A two-helix minibinder for a GIY-YIG nuclease family protein, one replacement at a time

The target is a GIY-YIG nuclease family protein from Desulfosarcina sp.

Target sequence: MTLDRNWVVYLVRCSDRSLYCGITNDLEKRLDAHNLGKGAKYTRSRKPVELLGTRFNMTKSEALKLERRIKKTPAGRKLTELDNGKAYPKMKNTQIVQDIQKELESVVKNIQQLADSLGSIATAVGKLVQPDSPKVPKAKRAPTRKKVVVKDGVVEKIKRIPASQIVYDIIQKSPQGIDTANLMKATKFDQRKIHNITFRLKKLGRITTGERGVYKKL
Starting binder sequence: SKKMIKKMQMKNQKQYKLVKELYKMLREMEKGNISEKLYRRFRSLMRRVEYLIFKLKILFAEAQ

This is the structural model for those sequences.
């Protein structure tokens, strides 16, 4: 089921700014082929190409139907039709940042889950001499917080959950507002860190200061 | 095989470099430096990361 849904419909902008739509079961290989002049006849004289959008997780039949529909769609609407309406947003900068932050957190979670799963498989394959009692653990059900400490380099370079998100979530859950002291207690961050984060959140328009140093969600 | 799993691990780990770049762009946007150009760069890189996650999930399912 999942294995037959490895097809992608993609849209590229060619060097002459025209659009090309195609399908593939290996997007990286296909994009390389286009840029090496080994792709479709249309793109050979119009390299390099730039990926504009994709829709993936499709059967070949579904991808062919969508490709046909995109090809018939006027150029100005092809990307919107392919991406289910993901144009440049007409919203406040603070909302754009909030949406992007949530998407990044989801992506990091998926990458961590893949790393855990791949490590569990490698352990099972390597058990020729000593059977390890723990199976592939379901530990990924638990949130992916501080356990990333298994790798010092990874932990130091990619934070699990941004500190500003932790503080924002607590403020969001406090409809009456919350002061610095209670933020320090809930997060275990020191006063300086709370002030830096709340200053940044205020500048972004995500929170405001009520009376007596209480922070509220905007 | 063991060799294929290591290949997938390496590809997955390289995604952290891309995520690091995405967070740099997010930090610029948090400072109020949002432009359509920066947003498009972010989206382009995000699409590549999302596709690689999807591809690795397919390969992982095939390895089972």
């Amino acid at each position: 089921m999942t294995l037959d849904r490895n097809w992608v419909v993609y849209l590229v902008r060619c060097s002459d700014r025209s659009l090309y739509c195609g399908i593939t079961n290996d997007l990286e290989k296909r994009l390389d082929a286009h840029n090496l002049g080994k792709g479709a006849k249309y793109t050979r004289s119009r390299k390099p190409v730039e990926l504009l959008g994709t829709r993936f997780n499709m059967t070949k039949s579904e991808a062919l139907k969508l490709e046909r529909r995109i090809k018939k769609t006027p150029a100005g609407r092809k990307l919107t039709e392919l991406d289910n309406g993901k144009a440049y947003p007409k919203m406040k900068n603070t909302q754009i940042v909030q949406d992007i932050q949530k998407e990044l957190e989801s992506v990091v979670k998926n990458i961590q889950q893949l790393a855990d799963s791949l490590g569990s498989i490698a352990t099972a394959v390597g058990k020729l001499v000593q059977p390890d009692s723990p199976k592939v653990p379901k530990a990924k059900r638990a949130p992916t917080r501080k356990k990333v400490v298994v790798k010092d380099g990874v932990v130091e370079k990619i934070k699990r959950i941004p500190a500003s998100q932790i503080v924002y979530d607590i403020i969001q859950k406090s409809p009456q507002g919350i002061d610095t002291a209670n933020l320090m207690k809930a997060t275990k961050f020191d006063q300086r860190k709370i002030h830096n984060i709340t200053f940044r959140l205020k500048k972004l328009g995500r929170i405001t200061t009520g009376e007596r140093g209480v922070y509220k969600k905007l | 095989s063991k060799k294929m799993i290591k290949k997938m691990q390496m590809k997955n780990q390289k995604q952290y470099k891309l995520v690091k770049e995405l967070y740099k762009m997010l930090r610029e946007m948090e400072k109020g430096n949002i432009s359509e150009k920066l947003y498009r760069r972010f989206r382009s890189l995000m699409r590549r990361v999302e596709y690689l996650i999807f591809k690795l999930k397919i390969l992982f399912a095939e390895a089972q």

Nobody has measured binding here: the structures, and the effects of every change described below, are computed by a structure prediction model.

Trial 1 makes the replacement E to L at position 36, at the start of the binder's second helix. E36 rests against the target's Y88. Predicted affinity is essentially unchanged, so the working design stays as it was. L36 still packs against Y88, and keeping that one contact may be why swapping a charged side chain for a greasy one matters so little.

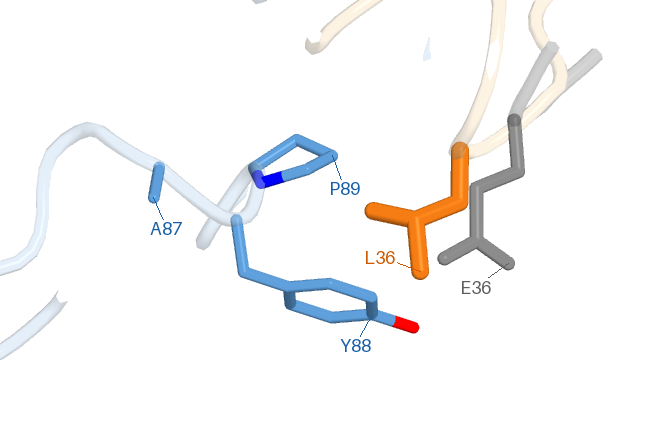
E to L at position 36, with the old side chain gray, the new one orange, and the target's A87, Y88 and P89 blue. Only one of the repeated predictions is pictured each time, with dashes for its possible hydrogen bonds; the text counts only contacts that most of the models share.

Trial 2 combines N to L at position 12, in the first helix, with R to Y at position 47, in the second. N12 hydrogen-bonds to the backbone of the target's I111 and packs on L114; R47 forms a salt bridge with the target's D83. The pair leaves predicted affinity about level, and neither replacement is kept. L12 now packs on A115 and L118, while Y47 hydrogen-bonds to D83 and packs on L52 and G53. New contacts probably offset the lost ones.

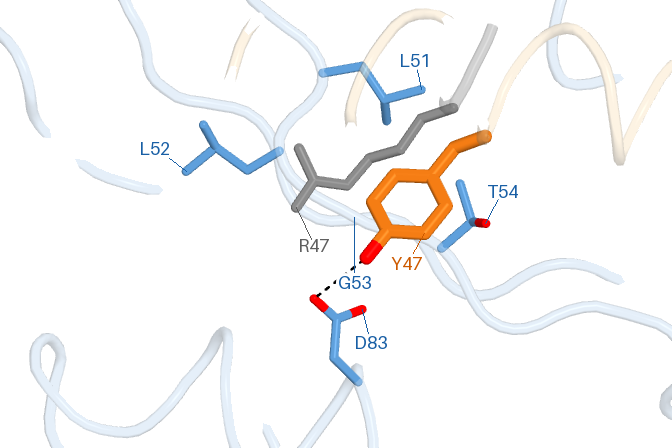
R to Y at position 47, with the target's L51, L52, G53, T54 and D83.

Trial 3 puts W in place of K at position 2, near the beginning of the first helix, where K2 lies against the target's V125. The result is a tie with the working design, which does not change. W2 packs on A122 instead of V125. One small nonpolar contact replaces another, which may be why the large aromatic ring brings no predicted gain.

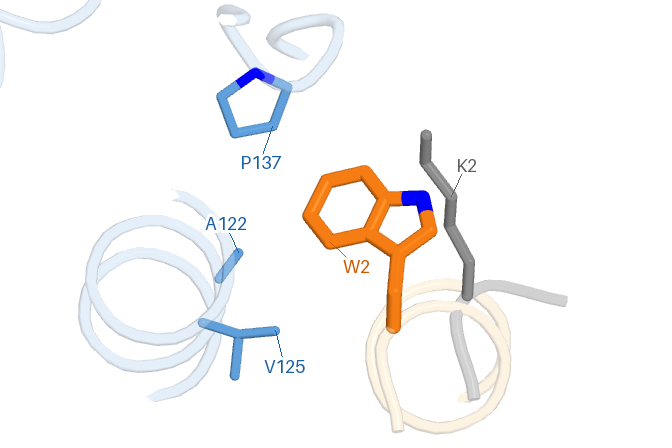
K to W at position 2, with the target's A122, V125 and P137.

Trial 4 replaces I with Q at position 58, late in the second helix. I58 packs on T2 and N6, in the loop at the target's N-terminus. This variant is a better predicted binder, and Q58 enters the working design. Its side chain hydrogen-bonds to the backbone of T2. A polar side chain plausibly suits this polar stretch better than a greasy one, which cannot make such a bond.

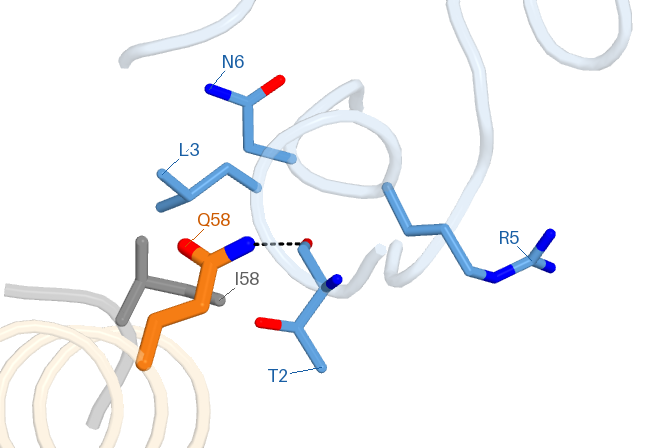
I to Q at position 58, with the target's T2, L3, R5 and N6.

Trial 5 pairs R to W at position 27, in the first helix, with Y to I at position 51, in the second. R27 has no steady contact with the target. Y51 packs on V8, L27 and F56 and hydrogen-bonds to the backbone of L27. Predicted affinity decreases, and both replacements are dropped. W27 reaches P162, but I51 moves to L51, L52 and G53 of the target as the whole binder shifts. Isoleucine cannot replace the tyrosine's hydrogen bond, a likely part of the loss, though the trial does not separate the two changes.

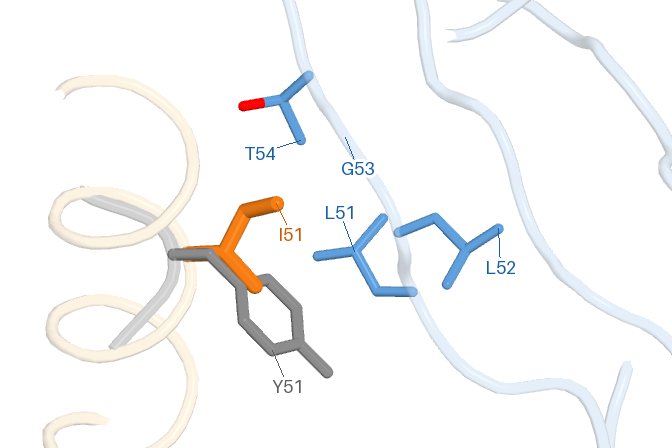
Y to I at position 51, the old binder laid onto the new pose, with the target's L51, L52, G53 and T54.

Trial 6 changes L to W at position 22, in the middle of the first helix, where L22 packs on the target's L104. The variant is a far poorer predicted binder, and L22 stays. The model no longer settles on a trustworthy placement for the binder, so there are no new contacts to read. Tryptophan is much bulkier than leucine, and crowding is a reasonable guess at the cause.

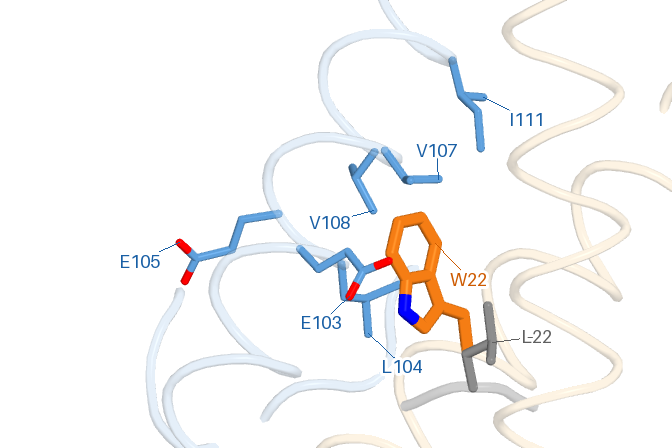
L to W at position 22, the variant laid onto the earlier design's pose, with the target's E103, L104, E105, V107, V108 and I111.

Trial 7 returns to position 51, now Y to R, together with L to Q at position 56, one helix turn or so further along. Y51 has the contacts described in trial 5; L56 packs on the target's L114. Together they make a poorer predicted binder, and the working design is kept. R51 gains a salt bridge with D83 and touches G53 and T54, while Q56 still lies on L114. The binder shifts, and the side chains of S44 and R47 lose hydrogen bonds to the target's backbone. The new salt bridge apparently does not repay these losses, but the share of each replacement is unknown.

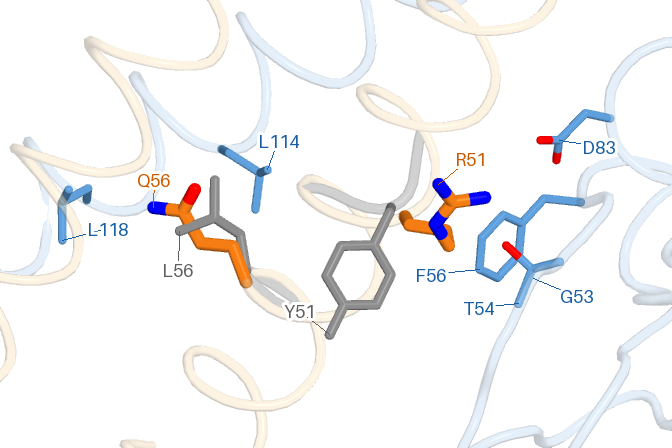
Y to R at position 51 and L to Q at position 56, the old binder laid onto the new pose, with the target's G53, T54, F56, D83, L114 and L118.

Trial 8 tests R to L at position 27 alone. As before, R27 makes no steady contact with the target. Predicted affinity holds about steady, and R27 remains. L27 finds no steady contact either, so a side chain here seems to have little to say about binding when it does not reach the target.

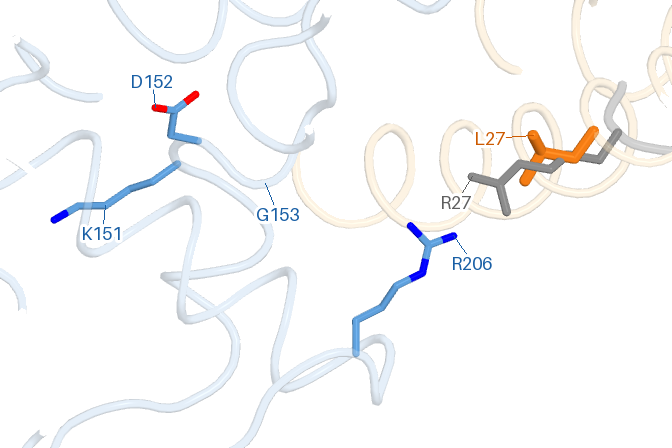
R to L at position 27, with the target's K151, D152, G153 and R206.

Trial 9 joins I to M at position 5, in the first helix, and F to T at position 60, in the second. I5 packs on I121, A122 and V125; F60 packs on L114, S117, L118 and I121, all on the target. There is no clear predicted change, and the working design carries on without them. M5 keeps I121 and A122, whereas T60 keeps only I121. That much lost packing might be expected to cost something; the contacts do not explain why it does not.

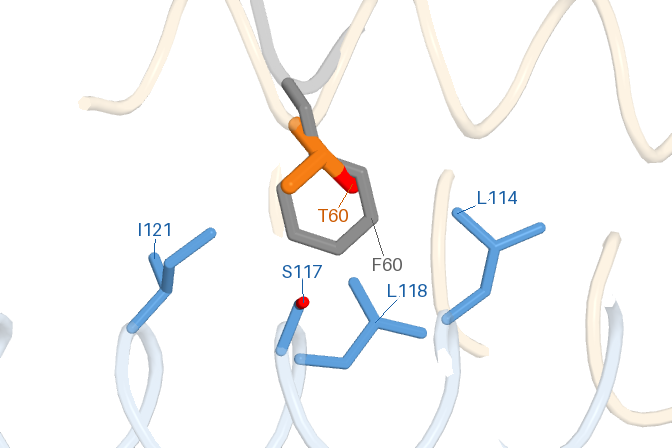
F to T at position 60, with the target's L114, S117, L118 and I121.

Trial 10 replaces M with H at position 8, in the first helix, and R with D at position 48, in the second. M8 packs on the target's L118, and R48 only grazes L51. Predicted affinity falls steeply, and neither replacement is kept. H8 has just a faint contact with L118, and D48 has no steady one. Histidine is more polar than methionine, so it probably suits greasy L118 less well, but the drop is larger than these contacts account for, and the two changes are not separated.

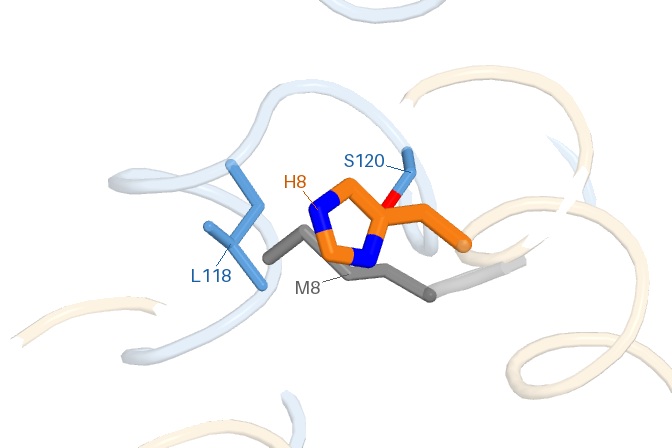
M to H at position 8, with the target's L118 and S120.

Trial 11 changes V to A at position 49 and Q to R at position 58, both in the second helix. V49 lightly touches V107 and I111; Q58 hydrogen-bonds to the backbone of T2. This is a poorer predicted binder, and Q58 and V49 both stay. A49 keeps a light touch on V107 alone, while R58 loses the bond to T2 and lies against the target's R5. Two positive charges side by side are a plausible handicap, as is the smaller alanine; the trial cannot apportion the loss.

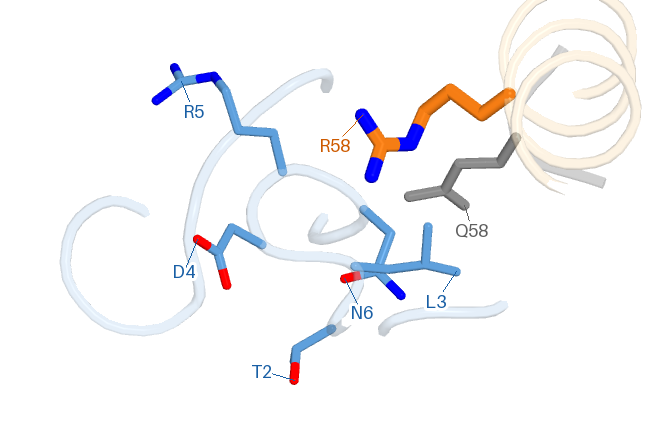
Q to R at position 58, with the target's T2, L3, D4, R5 and N6.

Trial 12 brings L to Q at position 22, in the first helix, and A to L at position 63, near the end of the second. L22 packs on L104; A63 has no steady contact with the target. The pair is a better predicted binder, and both replacements join the working design. Q22 still packs on L104, and L63 now packs on I121. The binder also shifts, and Y39 gains a hydrogen bond to the backbone of P89. The added greasy contact at I121 may help, though the gain belongs to the pair.

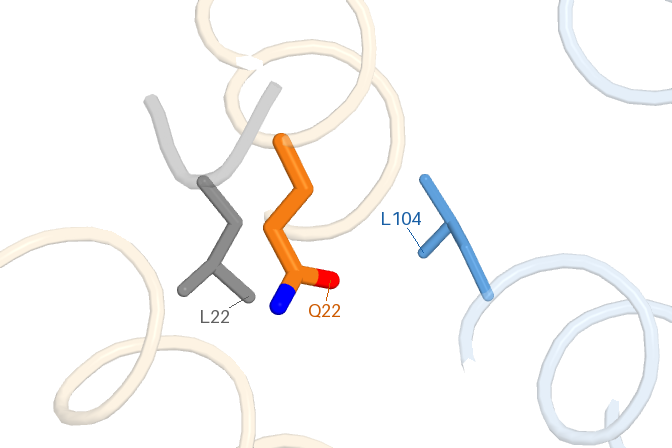
L to Q at position 22, with the target's L104.

Trial 13 combines Y to P at position 16, in the first helix, with R to Y at position 47. Y16 packs on the target's I111. R47 has a salt bridge and a cluster of contacts: D83, Y88, L52 and G53. Predicted affinity collapses, and the working design is unchanged. The model gives no dependable placement, so no new contacts can be described. Proline tends to break helices, which makes it the likelier culprit, but this trial alone does not show it.

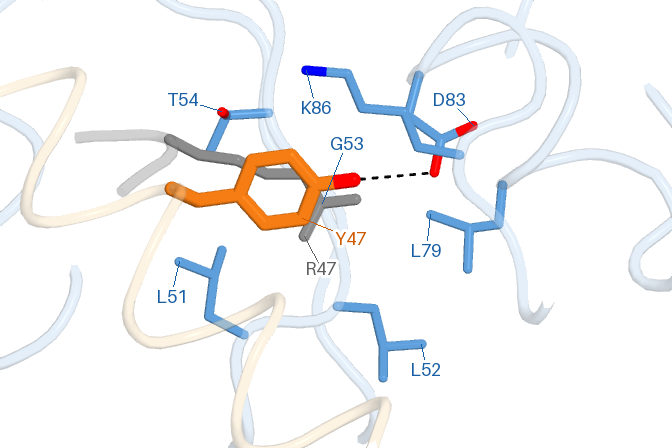
R to Y at position 47, with the target's L51, L52, G53, T54, L79, D83 and K86.

Trial 14 makes Y to P at position 16 by itself, again removing the side chain that packs on I111. The variant is a far poorer predicted binder, and Y16 stays. Once more no reliable placement emerges. Proline alone is therefore enough to cause a collapse, most likely by disturbing the helix.

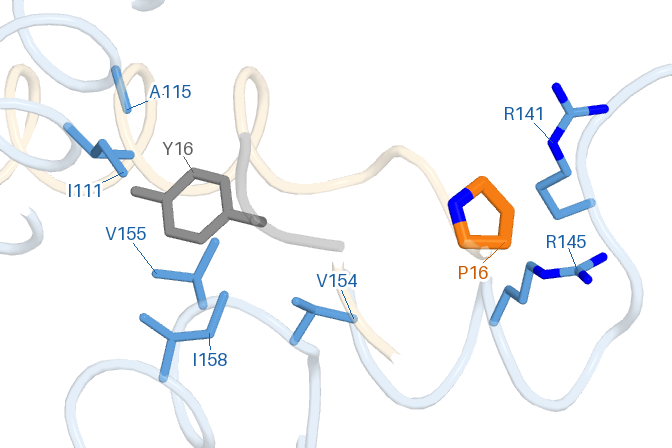
Y to P at position 16, the variant laid onto the earlier design's pose, with the target's I111, A115, R141, R145, V154, V155 and I158.

Trial 15 tries K in place of Y at the same position 16, over the same I111. Predicted affinity barely moves, and Y16 is retained. K16 also packs on I111, and lysine is at ease in a helix. This fits the idea that position 16 needs an intact helix more than it needs an aromatic ring.

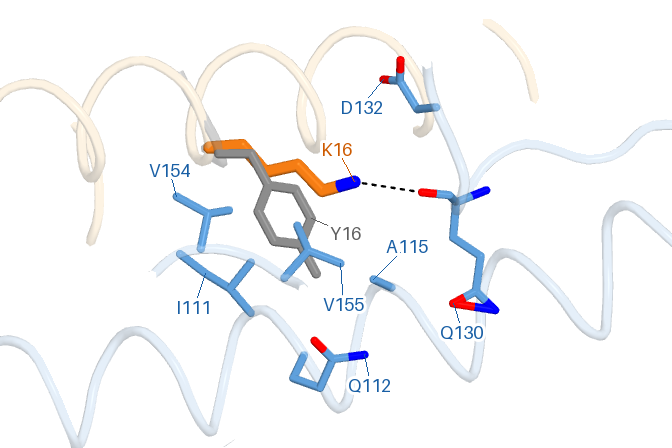
Y to K at position 16, with the target's I111, Q112, A115, Q130, D132, V154 and V155.

The overall best is the design from trial 12, carrying I58Q, L22Q and A63L. Its predicted affinity is far higher than that of the starting binder, and its modelled interface is confident.

Final binder sequence: SKKMIKKMQMKNQKQYKLVKEQYKMLREMEKGNISEKLYRRFRSLMRRVEYLIFKLKQLFAELQ

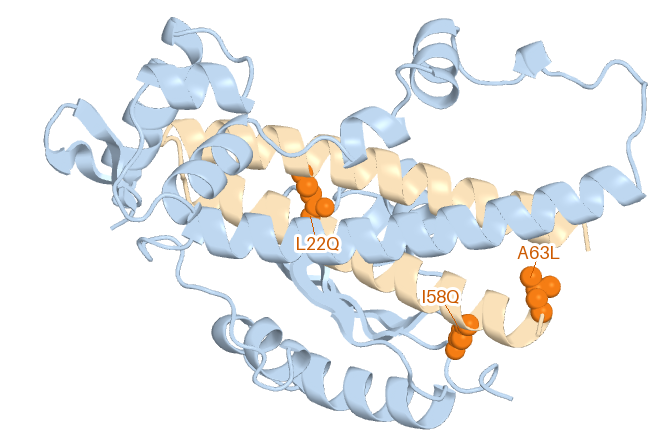
The whole final complex, target pale blue and binder pale orange, with the side chains that differ from the start as orange spheres.

What do the predictions favor against this target? Mostly, two intact helices laying greasy side chains along the target's helical surface from I100 to V125. In the final model, I5, M8, L26, F42, I53, L56, F60 and L63 do this work. Not all are equally sensitive: I5 and F60 tolerate M and T together, while the trial that turns M8 into H, alongside a change at 48, fares very badly.

Polar side chains belong where the target offers partners. Q58 suits the backbone near T2, and the predictions favor it over I. At position 51, tyrosine combines packing with a hydrogen bond to the backbone of L27; both trials that remove it do worse, each with a second change present. R47 meets D83, though Y was tolerated there alongside N12L.

Avoid proline at position 16, where K is acceptable, and tryptophan at position 22, where Q does well in company with L63. Be wary of arginine at position 58, close to the target's R5. Positions 2, 27 and 36 offer little: none of the single replacements tried there changes the prediction noticeably.